# Editing a nanobody against a Tat signal domain protein

The target is a Tat pathway signal sequence domain protein from Paracoccaceae, or possibly one domain of it.

Target sequence: MAVLSRLFALALLAASPATAQTDPVHLELNALHPRDGACQMVFVAQNDSGADLERLVLEAVLFDPDGRVAALTLLDMQDLPAGRMRVRSFEIAGLACDQVSRLLINGVSACEPEGPGCAQPLALESRVPVEVLQ

Starting nanobody: QLQLVESGGGLVQPGGSLRLSCEASGSTFSIYLFAWYRQAPGKQRELVAWINSGGNTAYADSVKGRFTISRDNAKNTVYLQMNSLRPEDTAIYYCAAFIFGDGELVNHWGKGTPVTVSS

The two are predicted to dock like this:
């Protein structure tokens, strides 16, 4: 009498580690407020990376309506705690708001601590007639 | 293509002055935005000043009132006049030029000129 023991192989479904995608830092150009011969830009930032940022400084390039590079500025976002929203304002000296057509995030001047909150690309949005690029 | 050569760096005492020059050769000088950056040892590069094609300027807070950027389109040269120099101004100073074309930012960088302000 041959007893066939059928071994049921438990197929361990190894969940492949999902490719770890950190959610990005979100940056929205929310408003432009005219100042005498200058332009105040209002940004809304949200750090969805899962790690606190103690400092983020972005280099931005501004274009005029003719498509010329019209200004450089630093966007000092300061601290961006994980999962929290911050509003940051910047005045662009020497450039009126109607002379801003596009904004390019040209690079990261500072990002501390090094980690997932420093990863590129950012998630970019605009609520004003100024395109935001990277 | 546009090539940038900085000059005028050197050793200077605190309170002294230097004038940096950035001579450009190649493409049309007049349509570029020019900037001076600096990088001290062990620190990140920082923007110092810029001048656009229309002659508008801006400065980092740390240099306002002490540094003046200018351009001479006839000589294809950008200047940084640095007055009242401080030890913290010690860095390699880089000239950069920026233009937007064909859907991208084109940038050009010089090799840098060292400035040392010894106390």
């Amino acid at each position: 009498m041959a007893v066939l023991s059928r071994l049921f192989a438990l197929a361990l479904l190894a969940a492949s580690p999902a490719t770890a995608q950190t959610d990005p830092v979100h940056l929205e150009l929310n408003a432009l407020h005219p100042r005498d011969g200058a332009c105040q830009m209002v940004f809304v930032a949200q750090n969805d990376s899962g790690a606190d940022l103690e400092r983020l400084v972005l280099e931005a390039v501004l274009f005029d309506p003719d498509g010329r590079v019209a200004a450089l500025t630093l966007l000092d976002m300061q601290d961006l705690p994980a999962g929290r929203m911050r509003v940051r304002s910047f005045e662009i000296a020497g450039l009126a708001c109607d002379q801003v057509s596009r904004l390019l995030i040209n690079g990261v001047s500072a990002c501390e601590p090094e980690g997932p909150g420093c990863a590129q690309p950012l998630a970019l949005e605009s609520r004003v007639p100024v395109e935001v690029l990277q | 293509q546009l090539q940038l050569v900085e000059s005028g760096g050197g050793l200077v005492q605190p309170g002294g002055s230097l004038r940096l020059s950035c001579e450009a050769s190649g493409s049309t000088f007049s349509i570029y935005l020019f900037a001076w950056y600096r990088q001290a040892p062990g620190k990140q590069r920082e923007l110092v000043a810029w001048i656009n094609s229309g002659g508008n300027t801006a400065y980092a807070d740390s240099v306002k009132g002490r540094f003046t950027i200018s351009r001479d389109n006839a000589k294809n040269t950008v200047y940084l006049q640095m007055n009242s120099l401080r030890p913290e101004d010690t860095a390699i100073y880089y000239c950069a030029a920026f233009i937007f074309g064909d859907g991208e930012l084109v940038n050009h960088w010089g090799k840098g000129t060292p400035v040392t302000v010894s106390s």

Numbering is sequential along each chain and follows no antibody scheme. The target site includes strand residues V61, F63, D64, A70, A71, L72, R102 and L104, and loop residues R68, V69 and G94. All structures and binding outcomes here come from computation, and none is measured. Each candidate is made from the best design so far, the incumbent, and compared with it.

## A35V

Q: What happens when the binder's A35, in CDR1, becomes valine?

A: Binding is predicted to weaken. Alanine only grazes target L72, and with valine the model finds no reliable placement for the nanobody. A branched side chain may crowd this spot. The starting design remains the incumbent.

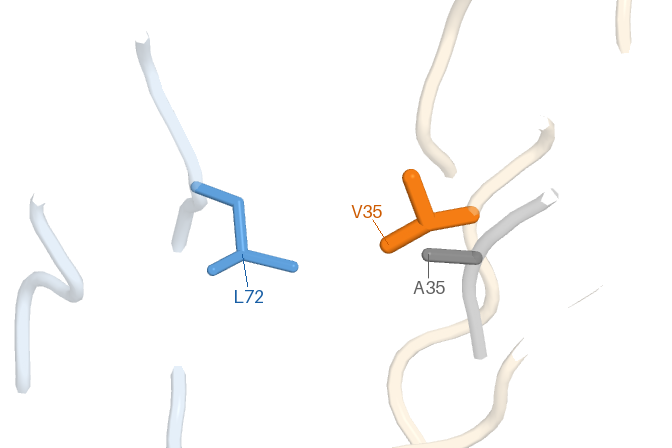
A35V beside target L72, with the old side chain gray, the new one orange and the target blue. In every panel, a dashed line is a polar contact in that particular model; the description keeps to bonds found in a majority of the models.

## L33F

Q: How does phenylalanine fare in place of leucine in CDR1?

A: This candidate is less likely to bind, by the model, and is dropped. Binder L33 rests against target V69, A70, A71 and L72, while the phenylalanine version has no dependable pose. Both side chains are nonpolar, so shape or size is the probable difficulty.

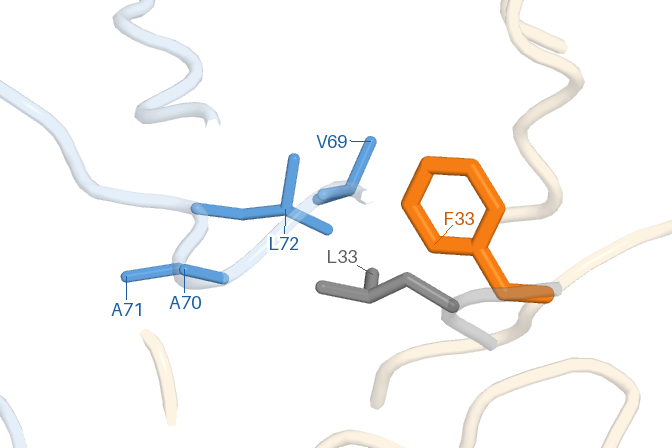
L33F with target V69, A70, A71 and L72.

## S53Y

Q: What does trading serine for tyrosine do in CDR2?

A: It is predicted to strengthen binding. Serine merely brushes target R68. Tyrosine lies against target R68, V69 and A70 and hydrogen-bonds to D64. Its long reach and polar tip plausibly help in this design, even though binder F98 loses contact with target V69. S53Y is carried forward.

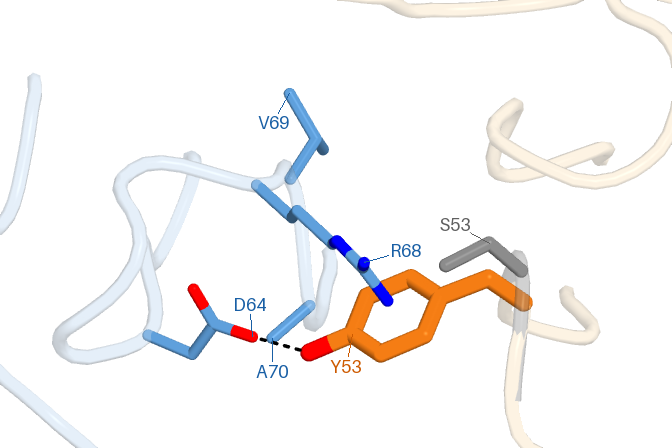
S53Y with target D64, R68, V69 and A70.

## I31T + Y53T

Q: Suppose threonine goes in at both binder positions 31 and 53?

A: The model makes binding far less likely and offers no trustworthy complex. In the incumbent, I31 has no steady target contact, whereas Y53 meets target D64, R68, V69 and A70. That casts suspicion on Y53T, but this pair cannot separate the edits. The incumbent stays.

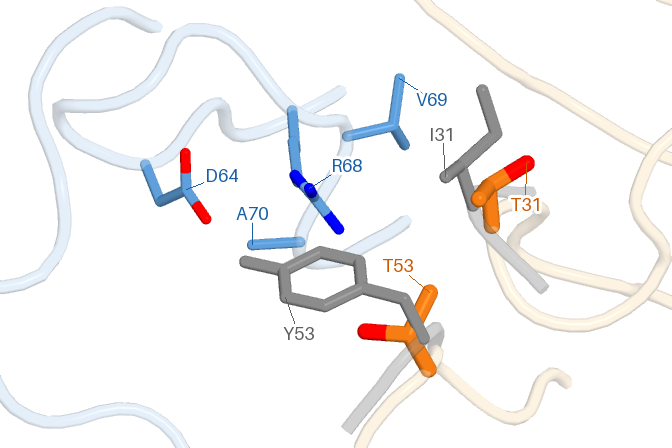
I31T + Y53T with target D64, R68, V69 and A70.

## L33W

Q: What comes of tryptophan at binder position 33?

A: Predicted binding weakens sharply, so leucine stays. Its fit against target V69 through L72 gives way to an uncertain pose. The rigid double ring may be too bulky for the space leucine occupies.

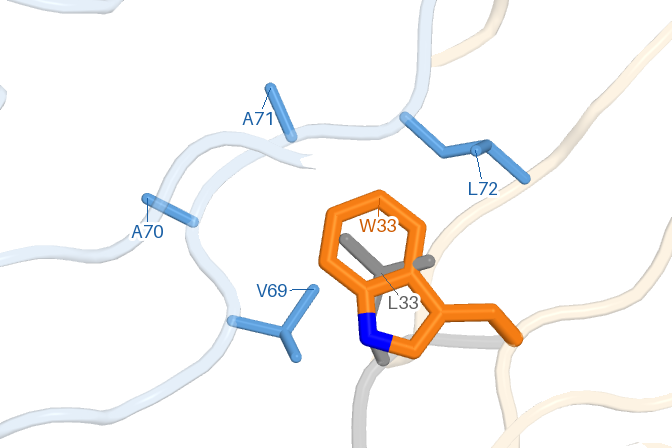
L33W with target V69, A70, A71 and L72.

## N56L + I99W

Q: How do leucine at 56 in CDR2 and tryptophan at 99 in CDR3 perform together?

A: The pair is more likely to bind, by the model, and both edits enter the incumbent. Binder N56 hydrogen-bonds to the backbone of target G94, while the nonpolar L56 nestles against that glycine instead. Binder position 99 only skims target V69, before and after.

Elsewhere, binder F98 regains target V69, while binder Q44 and W50 lose their packing with target A110 and A70, respectively. These mixed changes do not clearly explain the gain, and neither edit can take the credit alone.

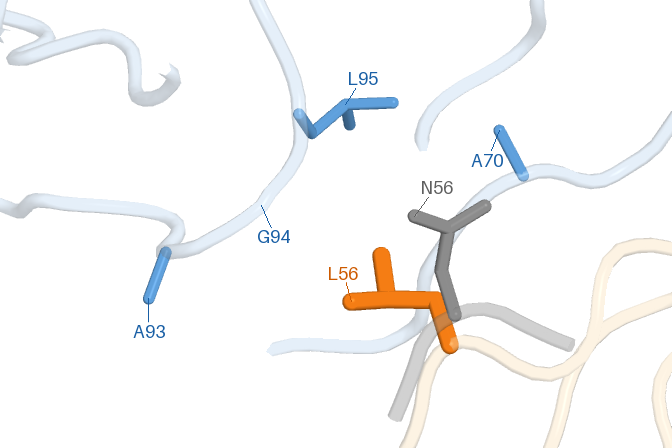
N56L with target A70, A93, G94 and L95.

## I31T

Q: What does threonine at 31 in CDR1 do by itself?

A: The edit is predicted to strengthen binding and is kept. Isoleucine makes no steady target contact and threonine only just reaches target R68, so contacts explain little. A small polar residue may suit the rim of the interface. The result also points to Y53T as the liability in I31T + Y53T, though the surrounding design now differs.

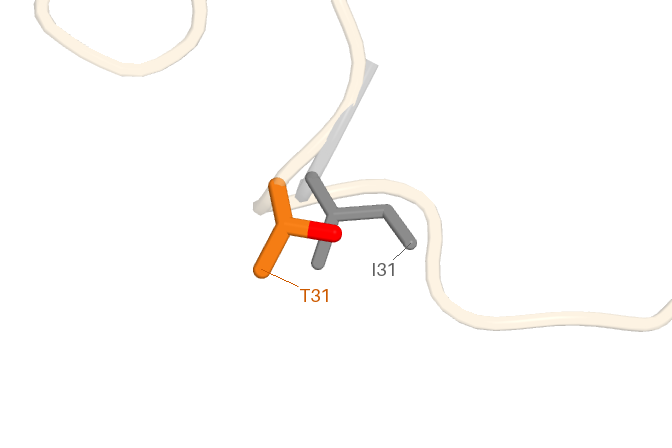
I31T, with no target residue near enough to draw.

## N52M + F98I

Q: What follows from methionine at 52 in CDR2 plus isoleucine at 98 in CDR3?

A: Much weaker binding is predicted, with no convincing pose, and neither edit is kept. Binder N52 hydrogen-bonds to the backbone of target A70, and binder F98 leans on target L72. Methionine lacks the amide and isoleucine lacks the broad ring, so either loss, or both, could be responsible.

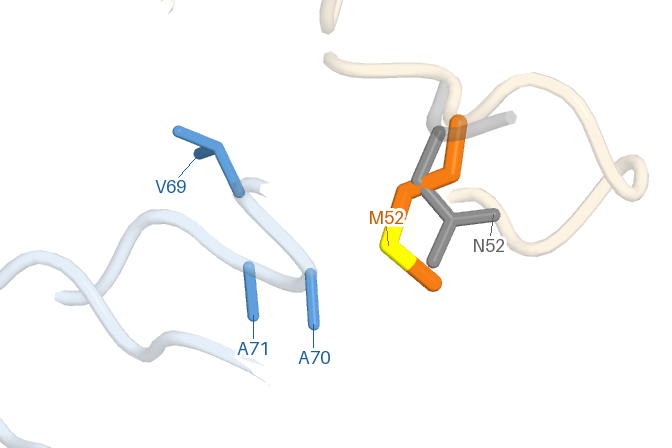
N52M, overlaid on the earlier design's pose, with target V69, A70 and A71.

## F100D

Q: How does the model respond to aspartate at 100 in CDR3?

A: Predicted binding is about unchanged. Binder F100 sits against target F63 and R102. Aspartate keeps contact with F63 and forms a salt bridge with R102, so charge pairing may offset the lost aromatic surface. With no clear gain, the incumbent retains F100.

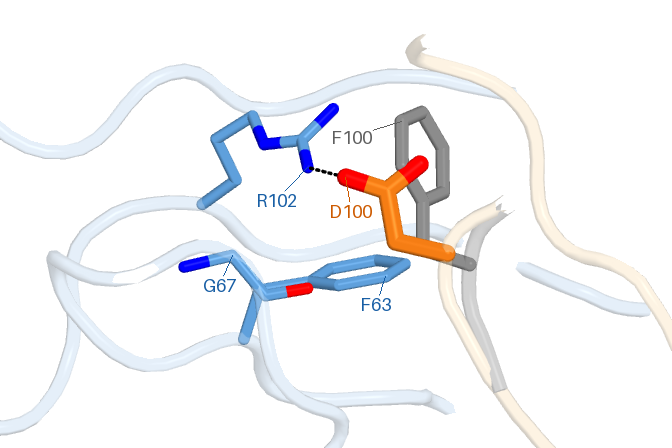
F100D with target F63, G67 and R102.

## L33D + F100Y

Q: What if the binder takes aspartate at 33 and tyrosine at 100?

A: It becomes far less likely to bind, by the model, which cannot place it reliably. L33D puts a charge where leucine meets nonpolar target V69, A71 and L72. F100Y adds a hydroxyl to the ring beside target F63 and R102. The first looks more disruptive chemically, but the pair does not isolate it. Both are set aside.

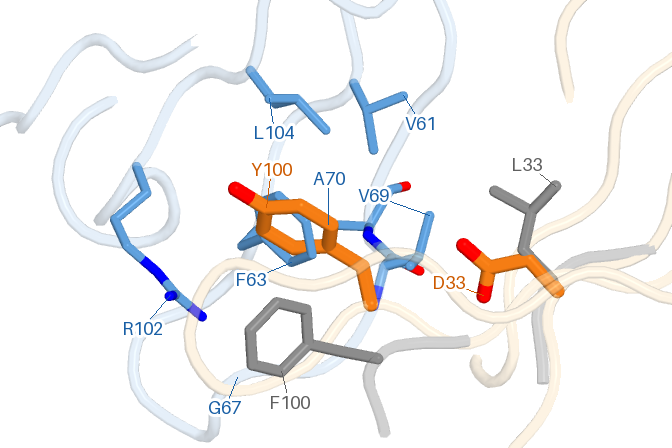
L33D + F100Y, overlaid on the earlier design's pose, with target residues including F63, V69, A70 and R102.

## L33H

Q: Where does histidine at binder position 33 lead?

A: It leads to a large drop in predicted binding, and the incumbent holds. No credible pose emerges to show new contacts. A flat, polar ring is probably a poor substitute for leucine against target V69, A71 and L72.

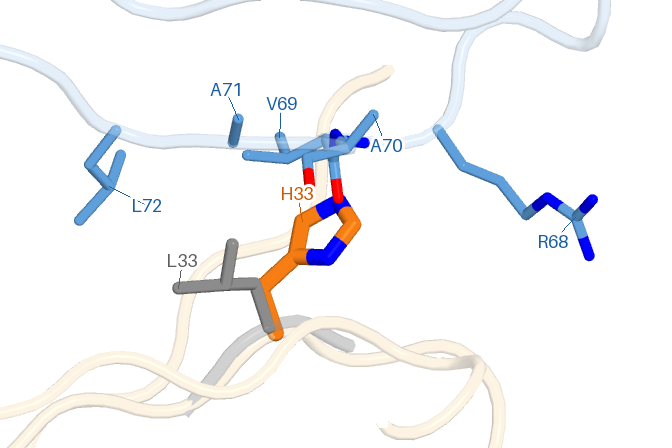
L33H, overlaid on the earlier design's pose, with target R68 through L72.

## Y53S

Q: What happens if binder position 53 returns to serine?

A: By the model, the candidate is about as likely to bind as the incumbent, which keeps Y53. Serine gives up the hydrogen bond to target D64 and the packing along R68, V69 and A70, leaving a faint touch on R68.

Meanwhile, binder T31 settles against target R68, and binder N52 against target A70. These contacts may compensate, which suggests that the value of tyrosine depends on its neighbours.

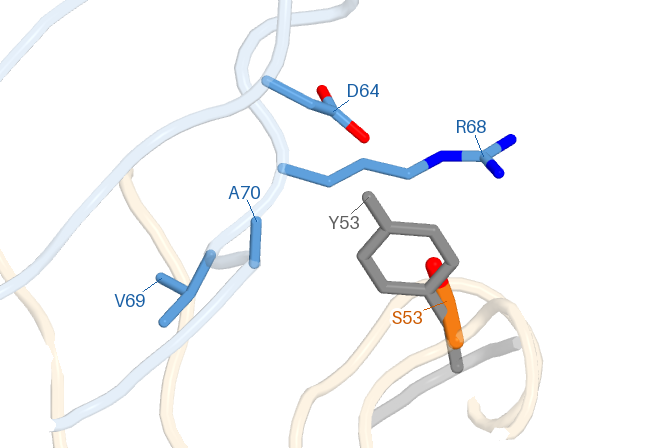
Y53S with target D64, R68, V69 and A70.

## L33D

Q: How does aspartate at binder position 33 do alone?

A: It is predicted to weaken binding greatly and is discarded. The pose is unresolved, but burying a carboxylate against target V69, A71 and L72 would presumably strip away its water without supplying a partner charge. L33D could therefore account for the L33D + F100Y result, while the effect of F100Y alone is unknown.

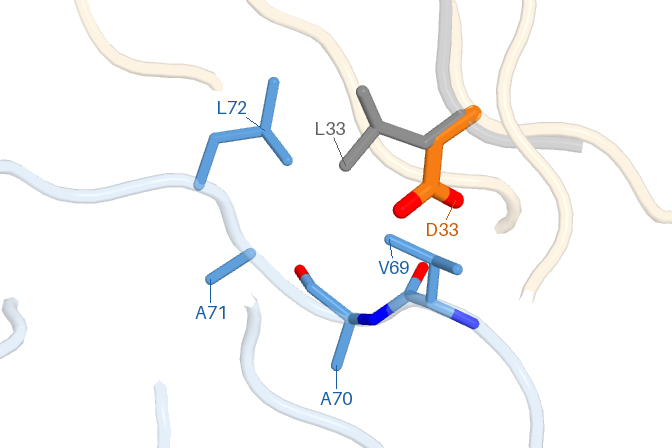
L33D, overlaid on the earlier design's pose, with target V69 through L72.

## L33I

Q: What about isoleucine, leucine's isomer, at binder position 33?

A: Binding is much less likely, by the model, and no firm pose appears. Isoleucine matches leucine in size and nonpolar character but branches closer to the backbone. The fit against target V69, A71 and L72 thus seems to depend on exact shape. L33 stays.

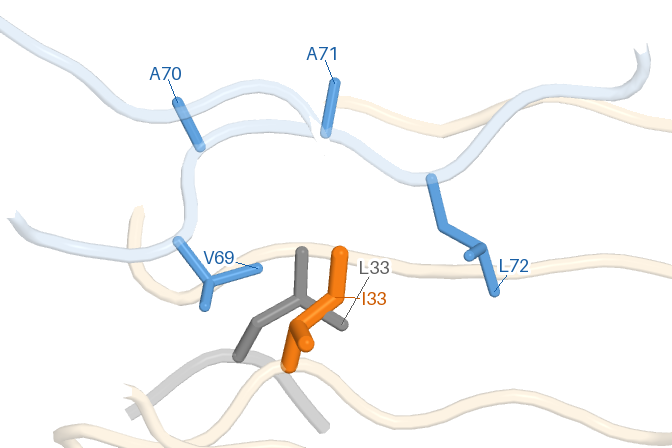
L33I with target V69, A70, A71 and L72.

## Y53R

Q: What is the effect of arginine at 53 in CDR2?

A: The prediction is far weaker binding, without a dependable pose, so Y53 remains. Losing tyrosine's contacts with target D64, R68, V69 and A70 is an incomplete explanation, because serine is tolerated. Arginine could in principle pair with target D64, but its long, positive side chain may instead crowd or repel target R68.

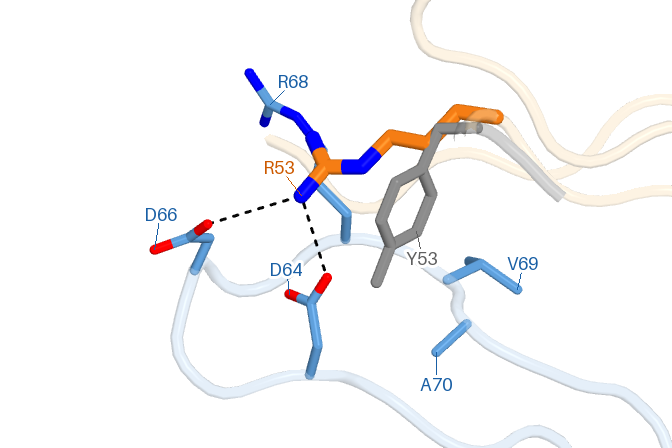
Y53R with target D64, D66, R68, V69 and A70.

## W50R

Q: How does arginine compare with tryptophan at 50 in CDR2?

A: Modelled binding falls steeply, and the edit is dropped. Binder W50 covers target A71 and L72 and hydrogen-bonds to the L72 backbone, while the arginine version cannot be placed with confidence. Arginine can also donate hydrogen bonds, but it brings a charge to a nonpolar patch and probably cannot replace the broad ring.

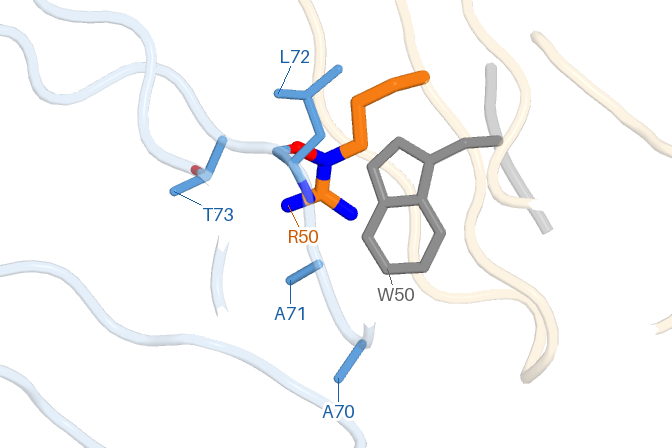
W50R with target A70, A71, L72 and T73.

## S53Y + N56L + I99W + I31T

The best design overall carries these four edits. By the model, it is far more likely to bind than the starting nanobody, although confidence in its predicted interface is only moderate.

Final nanobody: QLQLVESGGGLVQPGGSLRLSCEASGSTFSTYLFAWYRQAPGKQRELVAWINYGGLTAYADSVKGRFTISRDNAKNTVYLQMNSLRPEDTAIYYCAAFWFGDGELVNHWGKGTPVTVSS

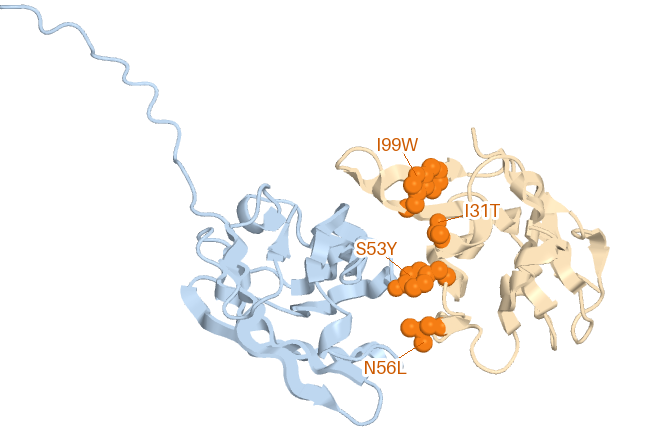
The whole final complex, with the target pale blue, the binder pale orange and the side chains that differ from the start as orange spheres.

## What this target wants from a binder

The predictions favor closely fitted nonpolar side chains over target V69, A71 and L72, supported by hydrogen bonds to the target backbone. On the binder, that means leucine at 33 and tryptophan at 50. Binder N52, bonded to target A70, and F98, against target L72, are also worth keeping, though they are tested only together.

Nearby, binder position 100 meets target F63 and R102 and accepts either phenylalanine or aspartate. Binder L105 covers target V61 and L104 but is never varied. Position 53 takes tyrosine, with serine doing about as well once the other edits are present. The model also favors threonine at 31, and L56 with W99 as a pair.

The predictions argue against aromatic, charged or differently branched replacements for binder L33, valine at 35, arginine at 50 or 53, the N52M + F98I pair and, less certainly, threonine at 53.